Engineer: The target is a bacterial four-helix bundle protein. Its site mixes nonpolar helix surface with charged side chains and an exposed stretch of backbone, so a binder has to cover the greasy parts without stranding polar groups away from water.

The target sequence is: MPPYDITERTFEFAVQIVDLCVRRGERPGAPRRISDQLLKAGTSIGANVEEGQAGQSRADFISKNAIALKEARETAYWLRLLKRTLLVGSSEVETLLAEAEELKRILGAIVCRAKENA

The starting design, a 63-residue minibinder, is: MRRLRILAVLEYNGKLHRYALPVEVPDDPDLTDAELKERVARDYIESFPGIVEAEVIDDEDYQ

In silico complex, binder last:
């Protein structure tokens, strides 16, 4: 079975984002500027997920995973932009976009389940 | 208050996702350690659709 630990999944996503952005940042102008934004947002997802799991309070867990969710939304936006503008016309962008959209849903569900249900 | 960690498995769109949620729960003198943890796990599963497994450990045992 493939691993489904959320910290590992978001870390592997960050690795793939870095790989994409390094290659796409070679062209100046719009490709480089979009890649810089994508890099920042895409790698922040996992960093915040790990910080949330390392925390000792429920409130800190919620706060960090909510930030991760925000970063996942932004990441999906930049990937949709790349897909639409054909700046990166590859299945790699499609795969990463599908993953970013799934991470949005998963992180949303985790935040929802972490909050008190009163 | 007891500091515990819920090792939860969330099912979403046919995939399983594991996370570790810190919680604080009141002591209950009528329950053993194992009974308290089992109740915390059961309550979590029952409260939230999509949580298909929950194991509760002491927070100090979580790496």
């Amino acid at each position: 079975m493939p691993p489904y630990d959320i910290t590992e999944r978001t870390f592997e996503f960050a690795v793939q984002i870095v790989d994409l952005c390094v290659r796409r940042g070679e062209r100046p102008g719009a490709p480089r500027r979009i890649s810089d934004q994508l890099l920042k947002a895409g790698t922040s997802i996992g960093a915040n997920v790990e910080e949330g799991q390392a925390g000792q309070s429920r409130a800190d867990f919620i706060s960090k995973n909510a930030i991760a969710l925000k970063e996942a939304r932004e990441t999906a936006y930049w990937l949709r932009l790349l897909k639409r503008t054909l700046l990166v016309g590859s299945s790699e962008v499609e795969t990463l976009l599908a993953e970013a959209e799934e991470l949005k849903r998963i992180l949303g569900a985790i935040v929802c389940r972490a909050k008190e249900n009163a | 208050m007891r500091r515990l960690r819920i090792l939860a498995v969330l099912e979403y769109n046919g995939k399983l996702h594991r996370y570790a949620l810190p919680v604080e729960v009141p002591d209950d003198p009528d329950l053993t350690d194992a009974e308290l943890k089992e109740r915390v796990a059961r309550d979590y599963i029952e409260s939230f659709p999509g949580i298909v497994e929950a194991e509760v450990i002491d927070d100090e045992d979580y790496q």

What kind of evidence do we have?

Analyst: Both the structures and the binding outcomes are computed predictions, not measurements.

Engineer: Then explain what L10->Y, in the binder's first strand, does to binding.

Analyst: It is predicted to impair binding. L10 rests against target R113, whereas the tyrosine lies against target I106 and A109. Binder Y12 gains a hydrogen bond to target R105, and binder H17 gains packing against target R9, but these apparently do not compensate. The larger ring may fit this space less well than leucine. The starting sequence remains the working design.

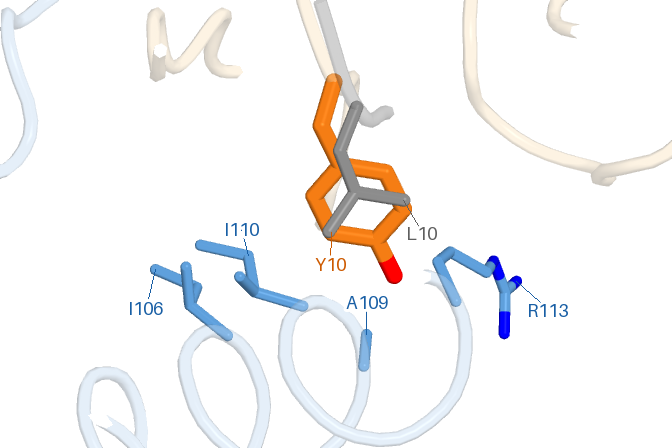
Binder L10->Y, with the old side chain in gray, the new one in orange, and target I106, A109, I110 and R113 in blue. Here and below, any dashes link polar atoms that lie close in one sampled model; a bond that most other predictions lack is treated as absent in the text.

Engineer: With Y62->Q, near the binder's C-terminus, does it become less sticky toward the target?

Analyst: Yes, it is predicted to be less sticky, so Y62 stays. This loop tyrosine only grazes target Q53, yet the variant has no reliably modelled binding position. So faint a contact does not explain the loss.

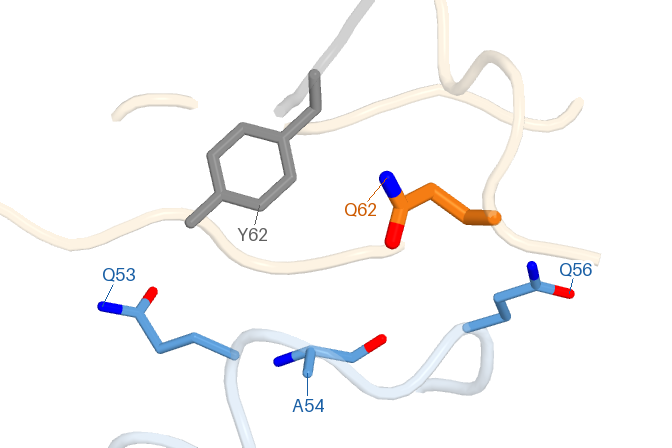
Binder Y62->Q, overlaid on the earlier design's pose, near target Q53, A54 and Q56.

Engineer: How do P22->A and F48->R together alter the way the binder recognises the target?

Analyst: Predicted recognition worsens sharply, and neither is kept. P22, in the binder's second strand, nestles against target Q56, S57 and F61, while the loop residue F48 leans on target R113. The variant cannot be placed with confidence. Alanine offers less surface than proline, and arginine could be repelled by R113, but the two effects cannot be separated.

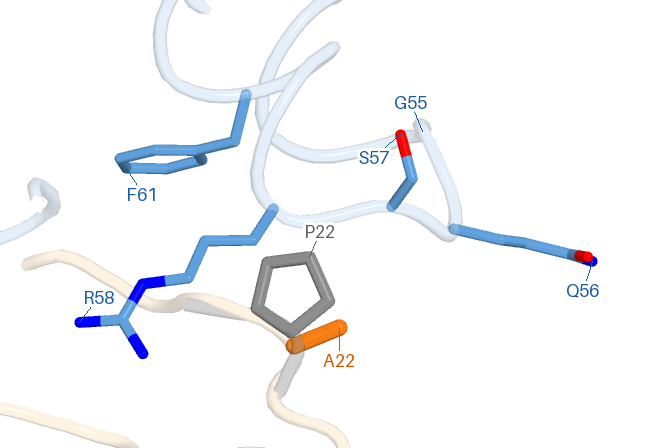
Binder P22->A, overlaid on the earlier design's pose, with target Q56, S57, R58 and F61.

Engineer: What does H17->Y, in the second strand, do to binding?

Analyst: It enhances predicted binding. H17 hydrogen-bonds to target R9 and touches I106. Tyrosine keeps both contacts, adds packing against target Y4 and forms a hydrogen bond to target E102. Its longer ring and terminal hydroxyl seem to suit a nonpolar patch with a charged rim. Elsewhere, binder V9 meets target P3, binder L10 meets target I106, and binder R18 forms a salt bridge with target D5. Y17 enters the working design.

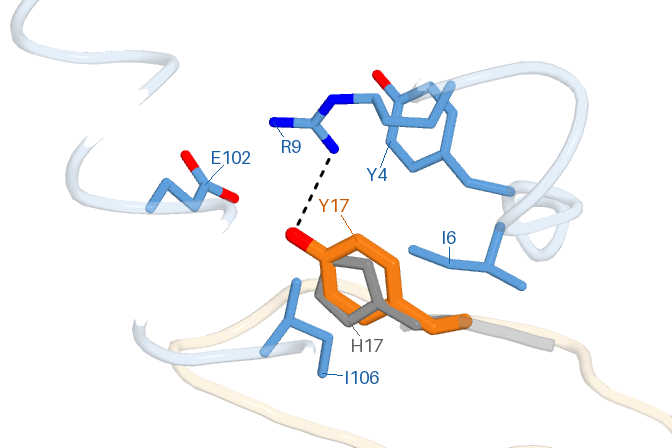
Binder H17->Y among target Y4, I6, R9, E102 and I106.

Engineer: Does P22->N make the binder less sticky?

Analyst: Yes, less sticky in the prediction, and proline stays. Instead of packing against target Q56, S57 and F61, N22 hydrogen-bonds to the backbone of target G55 and makes a main-chain bond with target R58. Binder F48 gains contact with target A114 and E116, but binder R5 loses its bond to G55, and binder L10 leaves target I106 and A109. The new polar bonds appear to be a poor trade for the proline ring's fit.

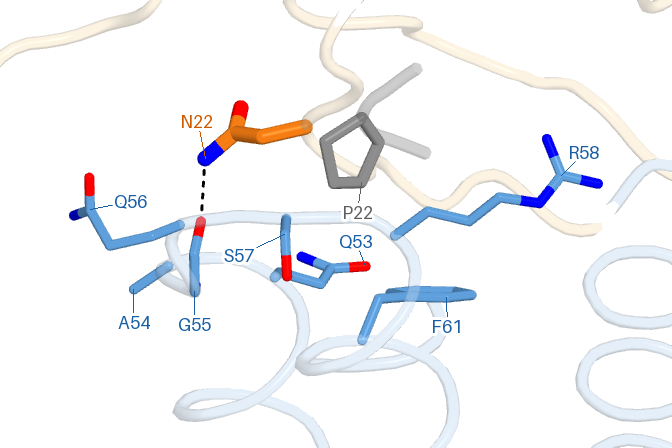
Binder P22->N beside target G55, Q56, S57, R58 and F61.

Engineer: How does A20->S, on the same strand, alter recognition?

Analyst: Modelled recognition becomes much worse, so alanine is retained. A20 uses its backbone to hydrogen-bond to target Q53, and the serine variant yields no trustworthy bound arrangement. Serine could make the same backbone bond, so that contact does not explain the result. One possibility is that the hydroxyl would be buried without a partner.

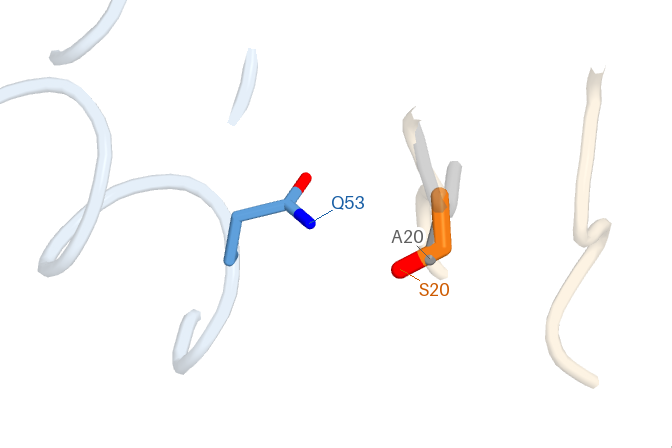
Binder A20->S next to target Q53.

Engineer: Explain what V9->H and D59->S do as a pair.

Analyst: They are predicted to impair binding severely, and both are dropped. V9, in the first strand, sits against target P3, which histidine hardly reaches. Binder loop position 59 only brushes target Q56 with either residue. Binder Y44 also loses its hydrogen bond and packing with target R113, although binder F48 gains contact with target E116. The losses at P3 and R113 may both matter, but neither substitution can be blamed alone.

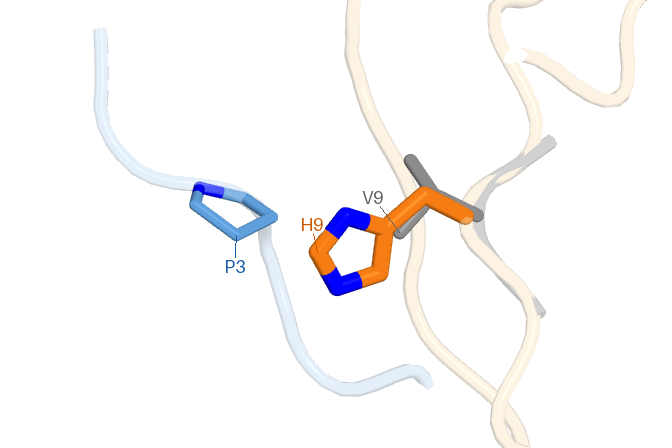
Binder V9->H next to target P3.

Engineer: With N13->R, in the loop between those strands, is the binder less sticky?

Analyst: No, it is predicted to be stickier, and R13 joins Y17 in the working design. N13 has no lasting contact with the target, while arginine lies against target R105. That brings two positive charges close, and binder L10 loses contact with target A109. Arginines can stack their flat ends and long stems, so the added packing plausibly outweighs the repulsion.

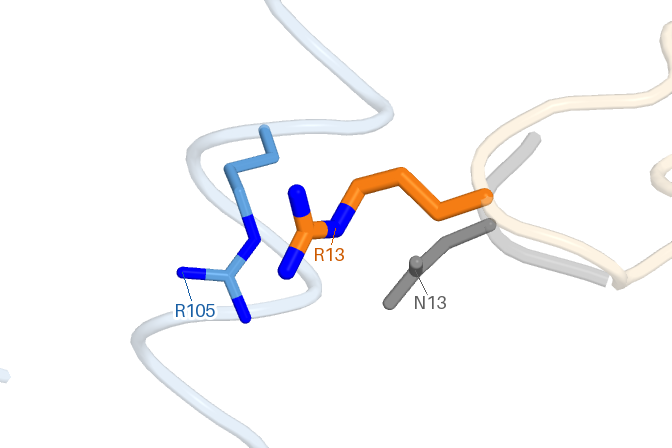
Binder N13->R beside target R105.

Engineer: How does the loop substitution P49->W change recognition?

Analyst: Computed recognition worsens greatly, and P49 remains. Either residue hydrogen-bonds through its backbone to target R113, though binder R3 loses its bond to target Q56. That hardly accounts for so large a drop. Proline's rigidity may help shape this loop.

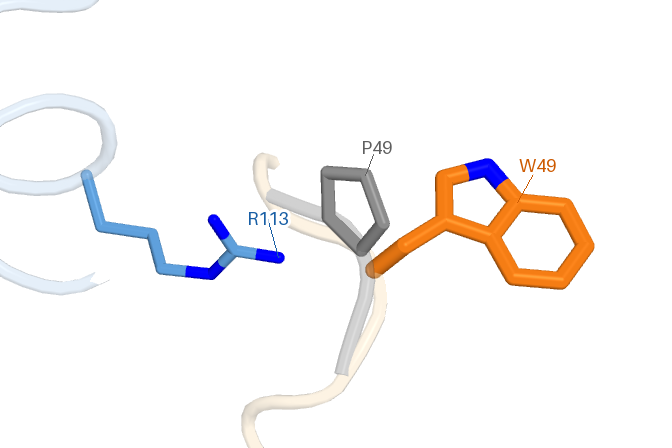
Binder P49->W beside target R113.

Engineer: What do L16->V and Y44->F together do to binding?

Analyst: They strongly impair predicted binding and are discarded. L16, in the second strand, covers target P3 and pairs its backbone with target Y4. Y44, in the binder's helix, presses against target R113 and hydrogen-bonds to its backbone. The variant's placement is too uncertain to assign contacts. Valine has less reach and phenylalanine lacks the hydroxyl, so either could be responsible.

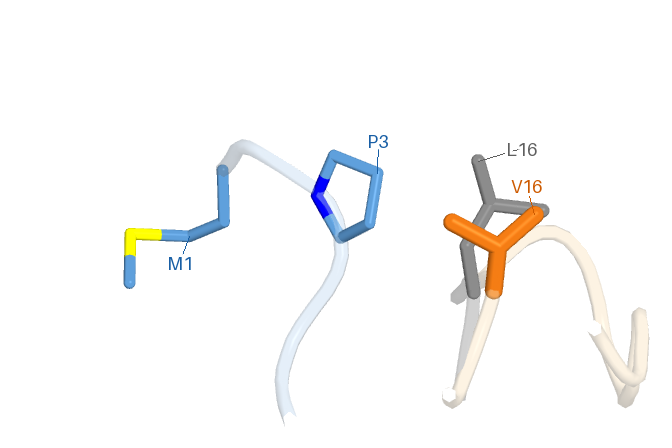
Binder L16->V near target M1 and P3.

Engineer: Now that the binder carries Y17 and R13, does L10->Y make it less sticky?

Analyst: Yes, far less sticky by prediction. L10 still rests on target R113, and this time the tyrosine variant has no dependable bound position. Leucine is favored in both backgrounds and is kept, which suggests that there is little room for a ring here.

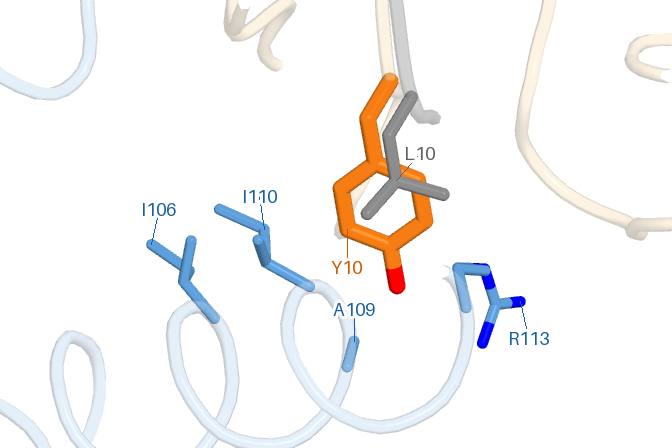
Binder L10->Y with target I106, A109, I110 and R113.

Engineer: How does Y44->T alone alter recognition?

Analyst: Predicted recognition is much poorer, so Y44 stays. No convincing complex emerges for the variant. Threonine has a hydroxyl too, but it is probably too short to reach the backbone of target R113 or to pack against that residue as tyrosine does. It may also suit the binder's helix less well.

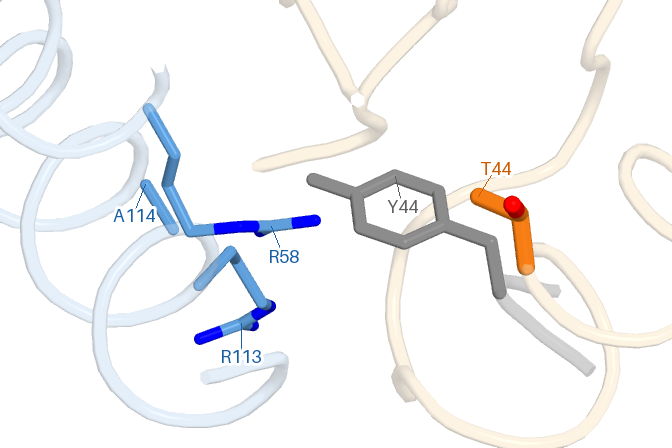
Binder Y44->T with target R58, R113 and A114.

Engineer: Explain what L21->M and V23->Q, both in the second strand, do to binding.

Analyst: They enhance modelled binding, and both enter the working design. Methionine touches the same target residues as leucine, namely R58, F61 and A114, and its flexible chain may settle among them more closely. Glutamine replaces valine's packing against R58 with a hydrogen bond, a natural match for arginine. Binder Y62 gains a hydrogen bond to target Q53, while binder R3 loses one to target Q56. This round alone cannot divide the credit.

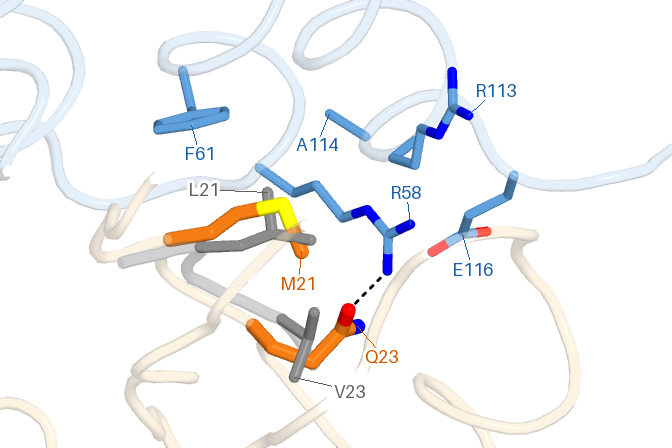
Binder L21->M and V23->Q with target R58, F61, R113, A114 and E116.

Engineer: With E11->D and D43->E, does the binder become less sticky?

Analyst: No, it is expected to be about equally sticky, and the pair is not adopted. Position 11 in the first strand and position 43 in the helix make no steady target contact before or after, and both keep their charge. Binder R18 loses its packing against target P3, apparently at little cost.

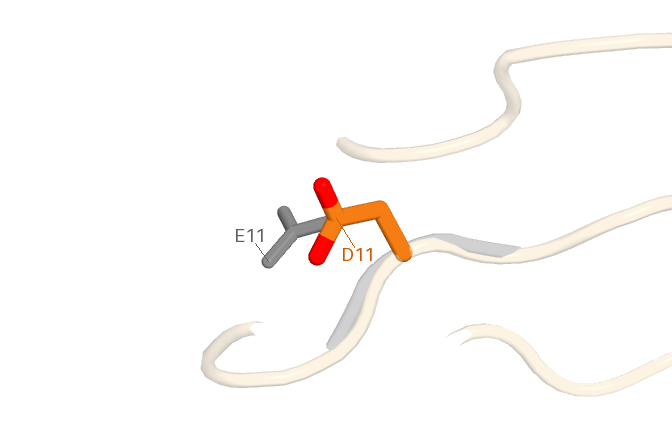
Binder E11->D, with no target residue close enough to be drawn.

Engineer: How does D30->N affect recognition?

Analyst: Predicted recognition is essentially unchanged, and D30 stays. Neither residue at this binder loop position engages the target, which probably explains why removing the charge matters so little.

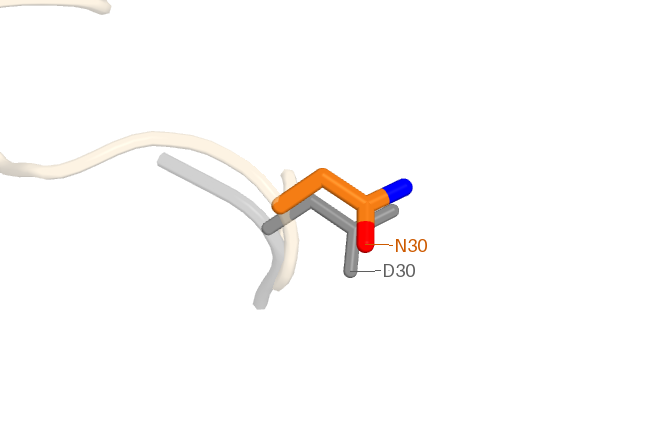
Binder D30->N, with no target residue within drawing distance.

Engineer: What does M21->I do to binding?

Analyst: It impairs predicted binding, so methionine is kept. Isoleucine still meets target R58, F61 and A114, but binder Y19 loses its contact with F61. Branching next to the backbone may disturb the way these two binder residues share the target's ring.

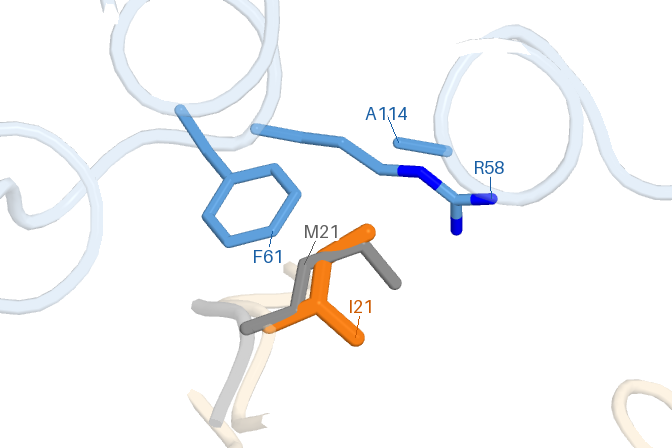
Binder M21->I among target R58, F61 and A114.

Engineer: Do Y12->W and L16->W together make the binder less sticky?

Analyst: Yes, much less sticky in the prediction, and neither is carried forward. Y12, in the first strand, spans target R105, I106 and A109, whereas tryptophan keeps only the last two. W16 retains leucine's contact with target P3 and its backbone pairing with target Y4. Losing R105 or accommodating the extra bulk could contribute, but the contacts only partly explain the size of the drop.

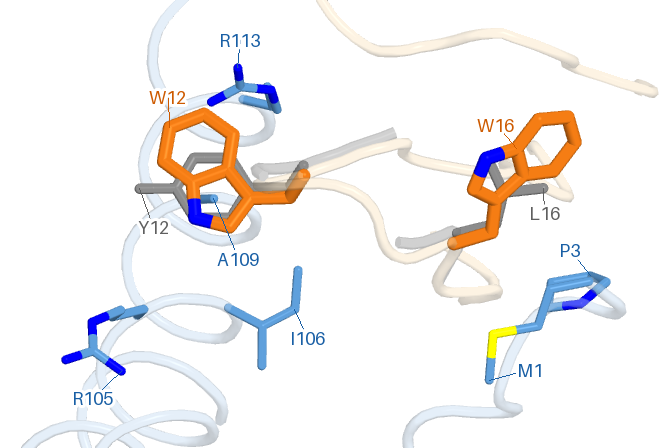
Binder Y12->W and L16->W with target P3, R105, I106 and A109.

Engineer: How does M21->L alter recognition, with binder Q23 left in place?

Analyst: Computed recognition worsens, and M21 stays. Leucine contacts the same target trio of R58, F61 and A114. Binder R3 even regains its bond to target Q56, and binder S47 touches target N117, so the contacts do not explain the loss. This round does isolate a benefit from methionine, perhaps because an unbranched chain fits better than either leucine or isoleucine. The separate contribution of Q23 remains unknown.

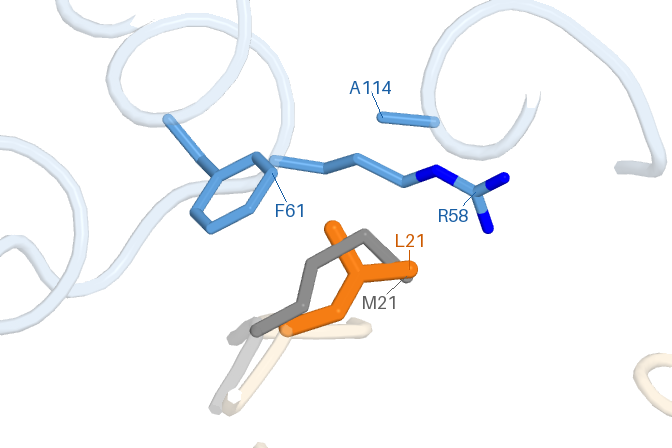
Binder M21->L among target R58, F61 and A114.

Engineer: Explain what A34->D, in the binder's helix, does to binding.

Analyst: It leaves predicted binding about the same and is not taken up. Neither alanine nor aspartate makes a lasting target contact, so the new charge probably sits clear of the interface.

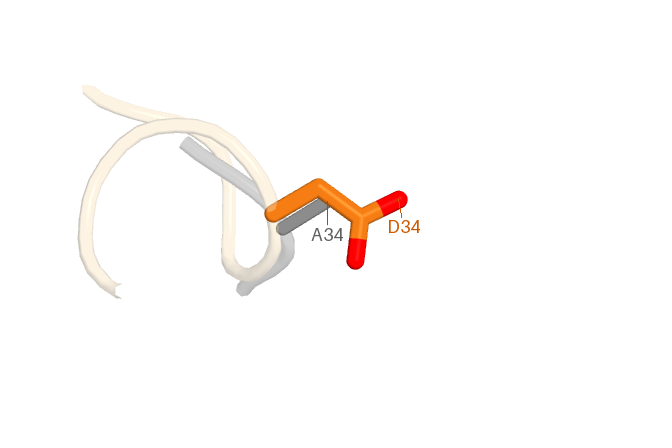
Binder A34->D, with no target residue near enough to appear.

Engineer: Which design comes out best overall?

Analyst: The one carrying N13->R, H17->Y, L21->M and V23->Q. It is predicted to bind far better than the start, and its interface is modelled with confidence.

Its sequence is: MRRLRILAVLEYRGKLYRYAMPQEVPDDPDLTDAELKERVARDYIESFPGIVEAEVIDDEDYQ

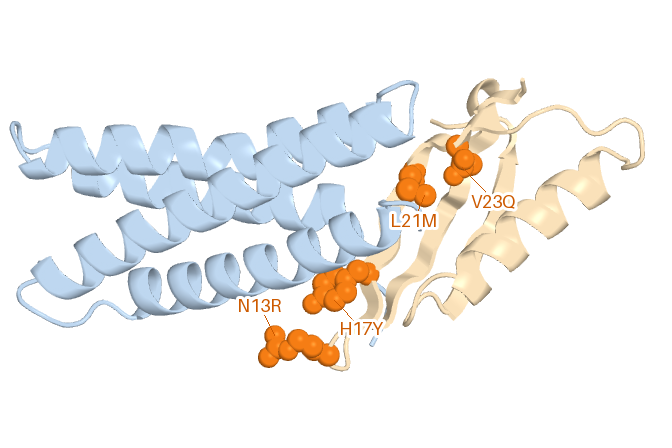
The whole final complex, with the target in pale blue, the binder in pale orange and the side chains that differ from the start as orange spheres.

Engineer: So what does this target want from a binder?

Analyst: The predictions favor an interface built on the binder's second strand. Binder L16 and R18 pair their backbones with the target's N-terminal stretch around Y4 and I6, and the small binder A20 bonds through its backbone to target Q53. Tyrosine at binder position 17 combines packing against target Y4 and I106 with a hydrogen bond to E102. Around target F61, the preferred set is an aromatic Y19, a flexible M21 and a compact P22, with binder Q23 offering a polar partner to target R58.

Along the target's C-terminal helix, binder Y12 and R13 lie against R105, while binder L10, Y44, F48, P49 and I51 surround R113. These target arginines appear to serve as packing surfaces, so charge alone is a poor guide.

On the binder, the predictions disfavor tyrosine at 10, serine at 20, branched residues at 21, asparagine at 22, threonine at 44, tryptophan at 49 and glutamine at 62. The substitutions away from the interface, at 11, 30, 34 and 43, make little difference. Predicted gains come from side chains that add reach or flexibility while preserving the backbone pairing.